# Reviewing a minibinder against the protease Prp

The starting design was a helical minibinder of 90 residues, modelled against the ribosomal processing cysteine protease Prp from Eubacteriales.

Target: MRNSRRTVPEIRGIRAVIEKRGETYLGFQTNGHAYFAPSGQDIVCAAVSMISIQTVNAIEALTTSAVTAEVKDGCLTCRLQTDSPEAQLLFKSYELGLNMILQEYGAQYIQIEYREV

Starting design: GSLTLKAIFLANAIVFLMLADKKGMTAEEAVEIFEKQLERTEKFLGGKHKEFEKYAKEMYEALKEAVKKYKGDPEKIAEEMAEELKKAAQ

Predicted starting complex, target first:
Amino acid sequence: MRNSRRTVPEIRGIRAVIEKRGETYLGFQTNGHAYFAPSGQDIVCAAVSMISIQTVNAIEALTTSAVTAEVKDGCLTCRLQTDSPEAQLLFKSYELGLNMILQEYGAQYIQIEYREV
Amino acid sequence: GSLTLKAIFLANAIVFLMLADKKGMTAEEAVEIFEKQLERTEKFLGGKHKEFEKYAKEMYEALKEAVKKYKGDPEKIAEEMAEELKKAAQ
Repeated sequence: MRNSRRTVPEIRGIRAVIEKRGETYLGFQTNGHAYFAPSGQDIVCAAVSMISIQTVNAIEALTTSAVTAEVKDGCLTCRLQTDSPEAQLLFKSYELGLNMILQEYGAQYIQIEYREV
Repeated sequence: GSLTLKAIFLANAIVFLMLADKKGMTAEEAVEIFEKQLERTEKFLGGKHKEFEKYAKEMYEALKEAVKKYKGDPEKIAEEMAEELKKAAQ
């Protein structure tokens, strides 16, 4: 039987911060865990990870933009170094994907924030 | 649940293929790059991820089959993938 104290209630989900200047996307940061299901089975974490890694990879492979990405302590940070219309499209697709996940699963598993930079 | 994730995957794959076409990359080359990100995403997730692997693999295989069937035509591929999503919603 599980000790109820050993199961710490966790109400924090994934925190995704989209960095913008006006209407121009400049990057993002993702932190935390959805806690939708056990590790290795959490489809919300998988979906956020998928669109995040895909966005960085697509900018690198398919656009003229330079982008940096770091992973530290489960936090993925993506920053655009040089802009392009194609990179902007990819950030918009990323934002749409995050909003679809939020719409489906709710704010207890993912929150989307915006930061003026 | 899984319908929303398929929609997200499909939308990202379509955007990826369209941008690859604009860059002069063949649809087949783009699919190979897109598929390799599966390994990178699994690594970021800390290894094997049952739900990610299930849906990503199904969609990647469907995309590869569509590329072969339509000789890499991005607009026809996008139409087929959208139709598959519509069928999955029923």

The binder's first helix ran along target M100, I101, A58 and L62. Its second helix lay against target S49, I53 and Q54, while the following loop and third helix reached target G40 through I43. All structures and effects on binding described here were computed, not measured. Each variant carried one change to the running best.

## 1. I8L

I8L, in the binder's first helix, was predicted to improve binding and was carried forward. Leucine kept isoleucine's contacts with target G97, M100 and I101 and also reached I51. Its shape probably fitted this nonpolar patch better, although binder N12 lost a hydrogen bond to target S93.

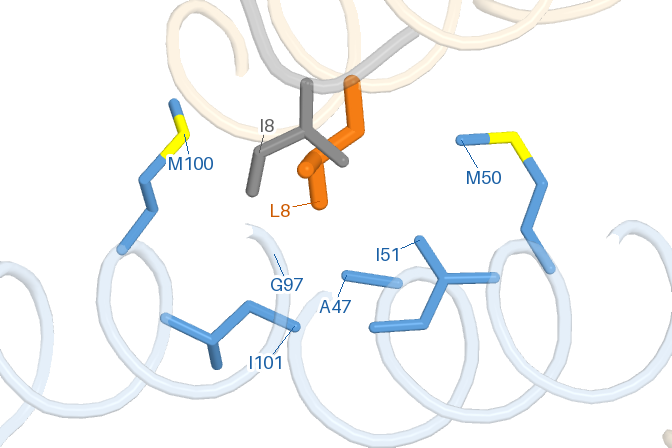
I8L beside target I51, G97, M100 and I101, with the old side chain gray, the new one orange and target residues blue. These views use one predicted model apiece and draw its polar contacts as dashes; a bond that most other predictions lack is treated as absent in the text.

## 2. A20W

With A20W, also in the first helix, the design came out far behind in the prediction. Alanine had only grazed target L62, and the tryptophan variant could not be placed reliably on the target. There may have been no room for so large a ring.

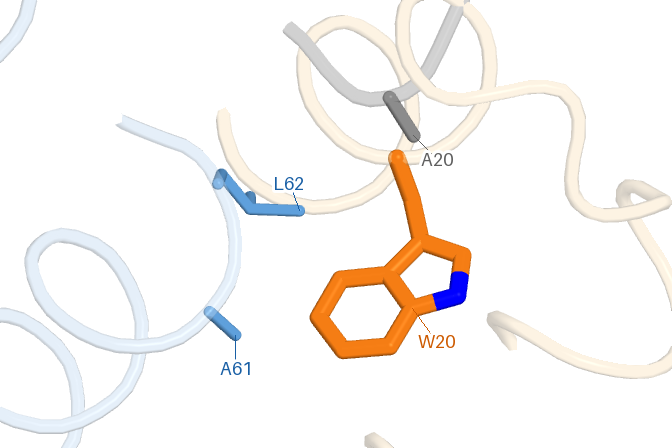
A20W with target A61 and L62.

## 3. Q37L

The second-helix change Q37L was predicted to impair binding. Leucine touched the same target residues as glutamine: I53, Q54 and N57. The contacts left the loss unexplained, though a branched, nonpolar side chain may have sat poorly beside the target's amides.

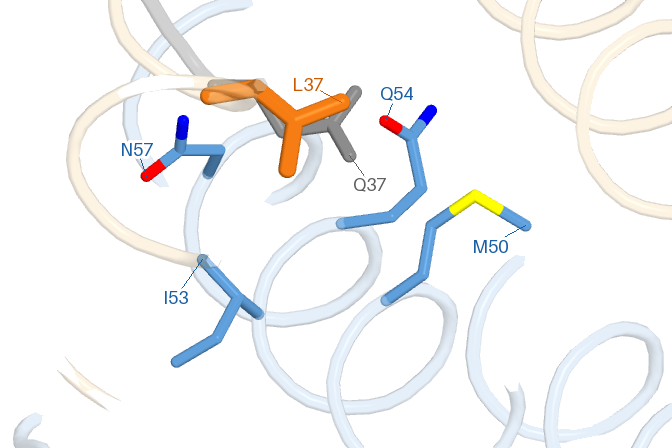
Q37L near target I53, Q54 and N57.

## 4. H49Y

H49Y, in the loop after the second helix, ranked far lower. Histidine had rested against target G40, Q41 and D42 and hydrogen-bonded to the D42 backbone. Tyrosine gave no dependable bound model, perhaps because it was too long for this meeting of loops.

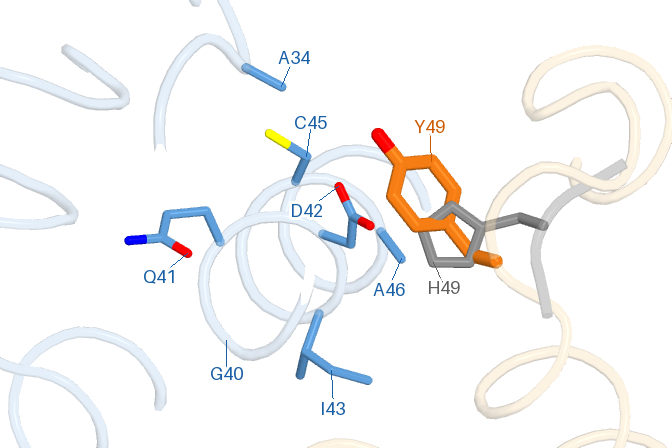
H49Y alongside target G40, Q41 and D42.

## 5. T4V

Near the start of the first helix, T4V left predicted binding about level and was not kept. Valine retained threonine's contacts with target I101 and Y105 and added E104. The two side chains are similar in shape, so the hydroxyl apparently mattered little.

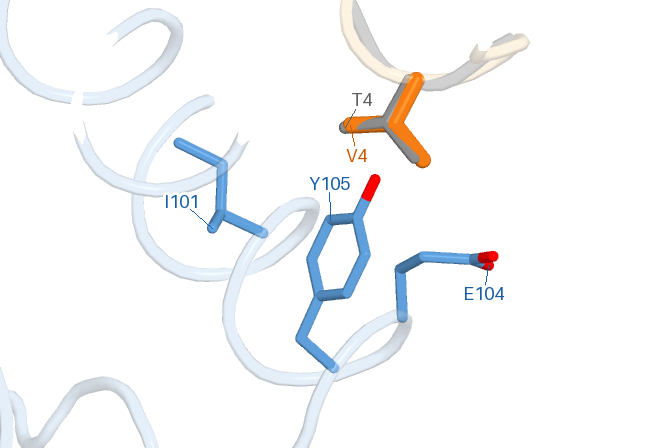
T4V with target I101, E104 and Y105.

## 6. F16Y

The F16Y variant was predicted to bind better and became the running best. The ring, on the first helix, still lay against target A58 and L62, but tyrosine also formed hydrogen bonds to target N57 and the backbone of Q54 and A58. The added hydroxyl probably helped by finding polar partners while the nonpolar contact stayed intact.

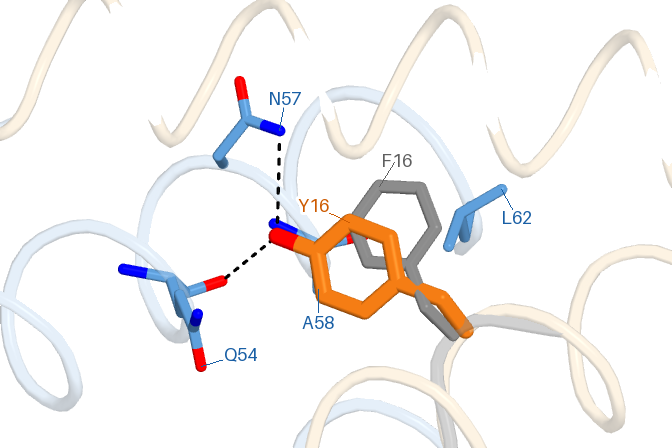
F16Y among target Q54, N57, A58 and L62.

## 7. H49N

H49N made no clear difference to predicted binding, so the loop's histidine stayed. Asparagine preserved the hydrogen bond to the target D42 backbone but gave up the bond to G40 and the close fit against that loop. Those extra contacts seemed dispensable.

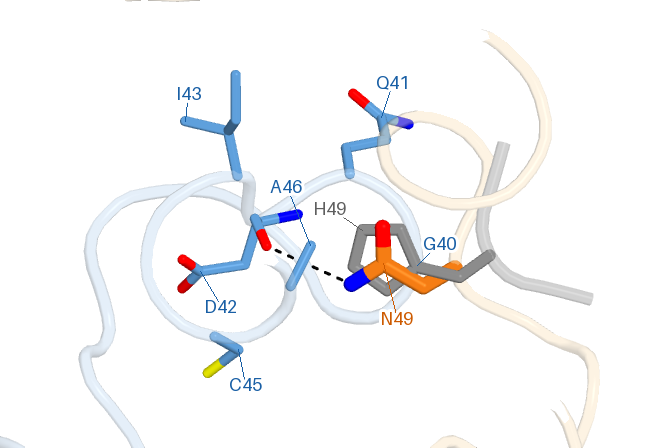
H49N next to target G40, Q41 and D42.

## 8. A20E

A20E was predicted to diminish binding sharply. The slight contact of alanine with target L62 gave way to a complex too uncertain to interpret. Glutamate brought charge as well as size, but taken with the tryptophan result, it suggested that this position needed to stay small.

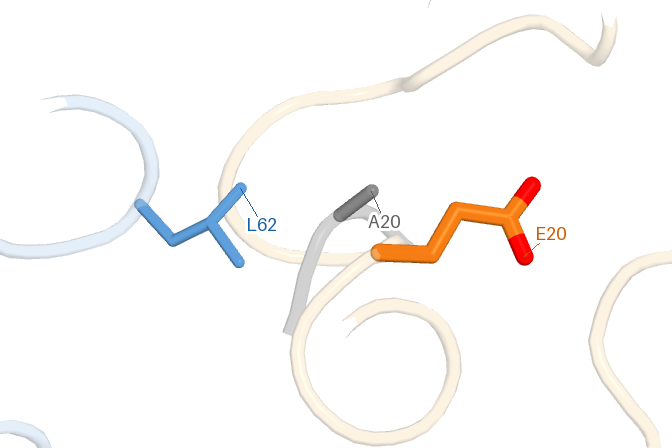
A20E beside target L62.

## 9. Q37S

Q37S came out ahead in the prediction and was adopted. Serine remained against target Q54 and N57, though without the hydrogen bond that glutamine had made to Q54 in the running best. A smaller polar residue may have eased crowding where binder Y16 also met these residues.

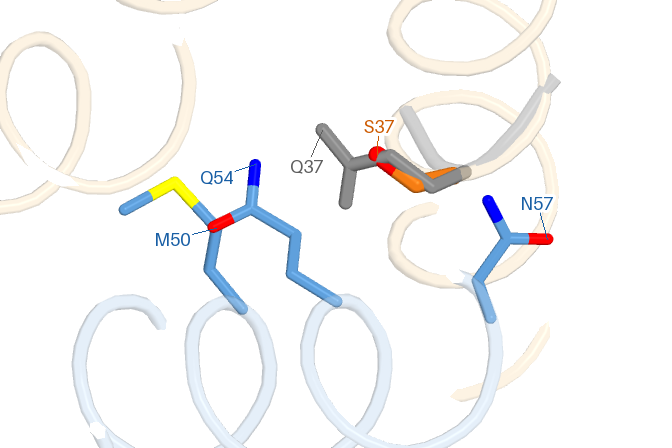
Q37S with target Q54 and N57.

## 10. H49N

Tried on the design containing S37, H49N was predicted to boost binding and joined the running best. Asparagine again held only the hydrogen bond to the target D42 backbone. Binder E51 gained contact with target I43, while binder L45 and F52 again lost target A46. These shifts did not clearly explain the gain, and the contrast with variant 7 suggested that the effect depended on the rest of the design.

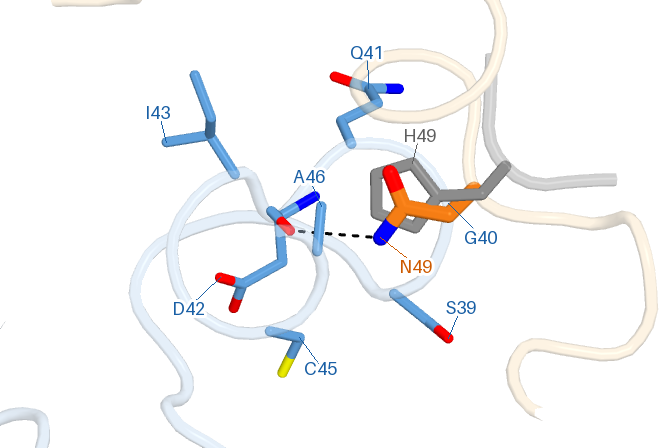
H49N near target G40, Q41, D42 and A46.

## 11. T4Y

The T4Y variant ranked lower than the running best. Threonine had touched target I101 and E104, whereas tyrosine touched only E104. Since valine had been tolerated, a compact side chain seemed better able to tuck against I101.

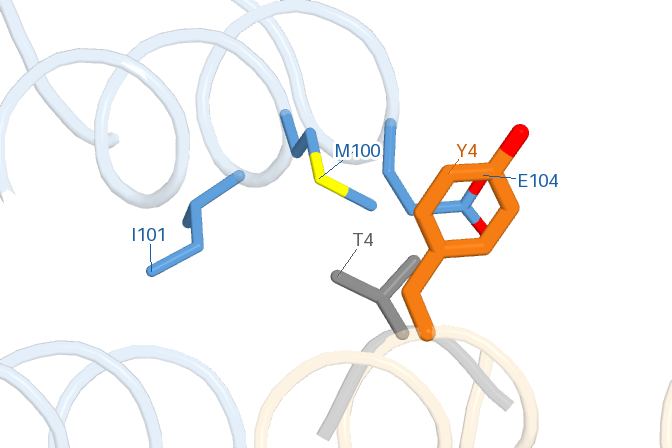
T4Y alongside target M100, I101 and E104.

## 12. S37T

S37T was predicted to bind far worse. Threonine kept serine's contacts, reached target I53 and hydrogen-bonded to target N57. However, binder Y16 and the backbone of binder I33 both lost their hydrogen bonds to N57, and Y16 lost side-chain packing against target Q54. The extra methyl group probably disturbed this polar network, at a cost the new contacts could not repay.

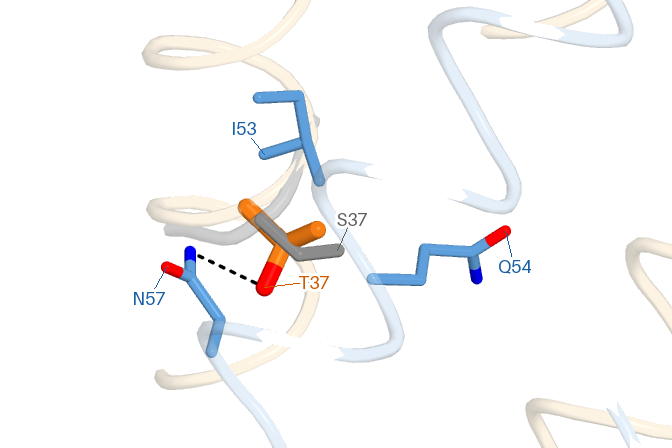
S37T with target I53, Q54 and N57.

## 13. T41V

Predicted binding was essentially unchanged by T41V, in the second helix, and threonine was retained. Valine touched target S49 and M50 as threonine had, and added I53. As at binder position 4, exchanging a hydroxyl for a methyl appeared to matter little.

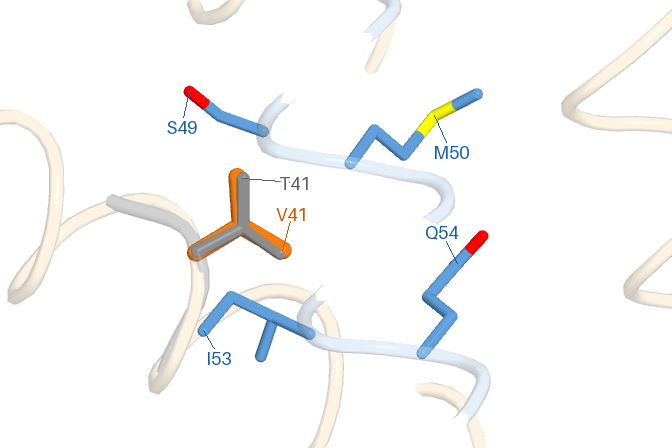
T41V beside target S49, M50 and I53.

## 14. L19I

L19I, late in the first helix, ranked about even and was set aside. Isoleucine stayed against target L62 and L90 while trading E86 for L89. This largely nonpolar patch seemed to accept either shape.

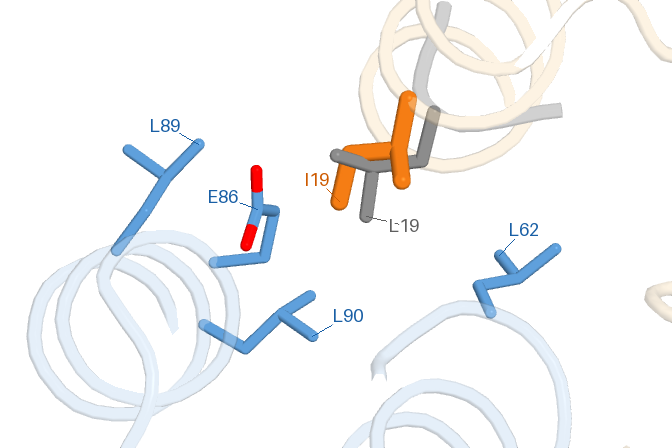
L19I among target L62, E86, L89 and L90.

## 15. F52E

In the third helix, F52E was predicted to impair binding severely. Phenylalanine had leaned on target M50, whereas glutamate left it and lay against target A46 and D42. Losing a nonpolar contact while bringing a negative charge close to the negative D42 probably accounted for the drop.

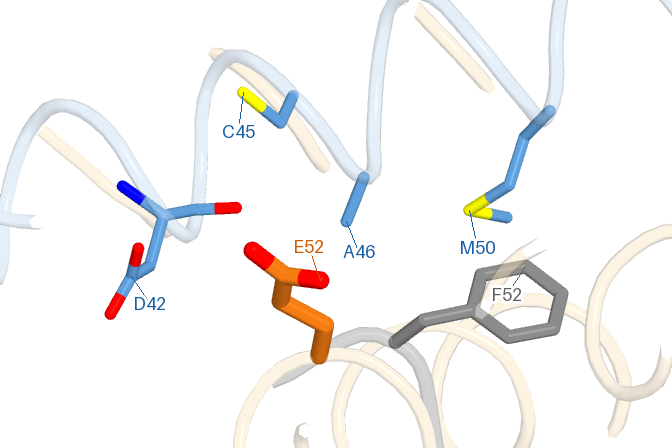
F52E with target D42, A46 and M50.

## 16. L8T

L8T came out behind in the prediction. Threonine kept the contact with target I51 but lost leucine's contacts with G97, M100 and I101. It was probably too short and polar to fill the patch.

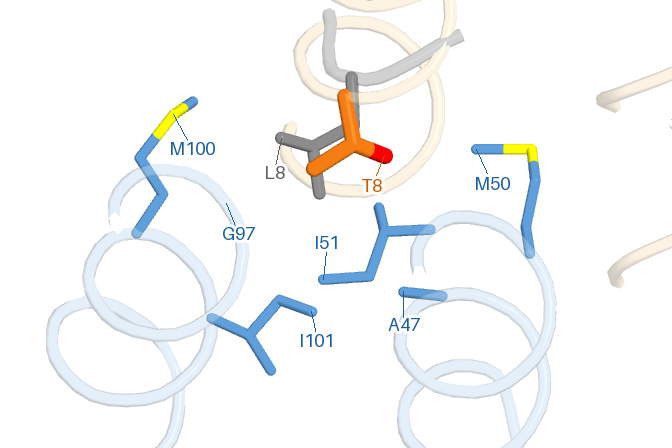
L8T near target I51, G97, M100 and I101.

## The resulting design

The best design overall combined I8L+F16Y+Q37S+H49N. It was predicted to bind far better than the starting design, and its interface was modelled with confidence.

Final design: GSLTLKALFLANAIVYLMLADKKGMTAEEAVEIFEKSLERTEKFLGGKNKEFEKYAKEMYEALKEAVKKYKGDPEKIAEEMAEELKKAAQ

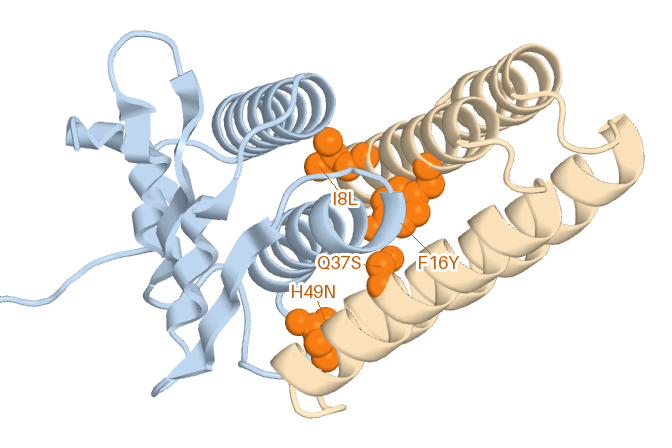
The whole final complex, with the target pale blue, the binder pale orange and side chains that differ from the start as orange spheres.

## What Prp wants from a binder

The predictions favored nonpolar anchors around a polar center. Leucine suited binder position 8, spanning target I51, G97, M100 and I101, and phenylalanine suited position 52, against target M50. Position 19 accepted leucine or isoleucine, and positions 4 and 41 accepted threonine or valine. Binder F44, against target I53, V71 and L76, and the salt bridge from binder K22 to target E86 were present at both start and finish but were never tested.

Around target Q54, N57 and A58, the favored arrangement was a hydrogen-bonding tyrosine at binder position 16 with a small serine at 37. At binder position 49, asparagine sufficed to hold the target D42 backbone, though it ranked above histidine only once S37 was present.

The predictions argued against enlarging binder A20, placing tyrosine at 4 or 49, using branched side chains at 37, shortening L8 to threonine, or putting an acidic residue at 52 beside target D42.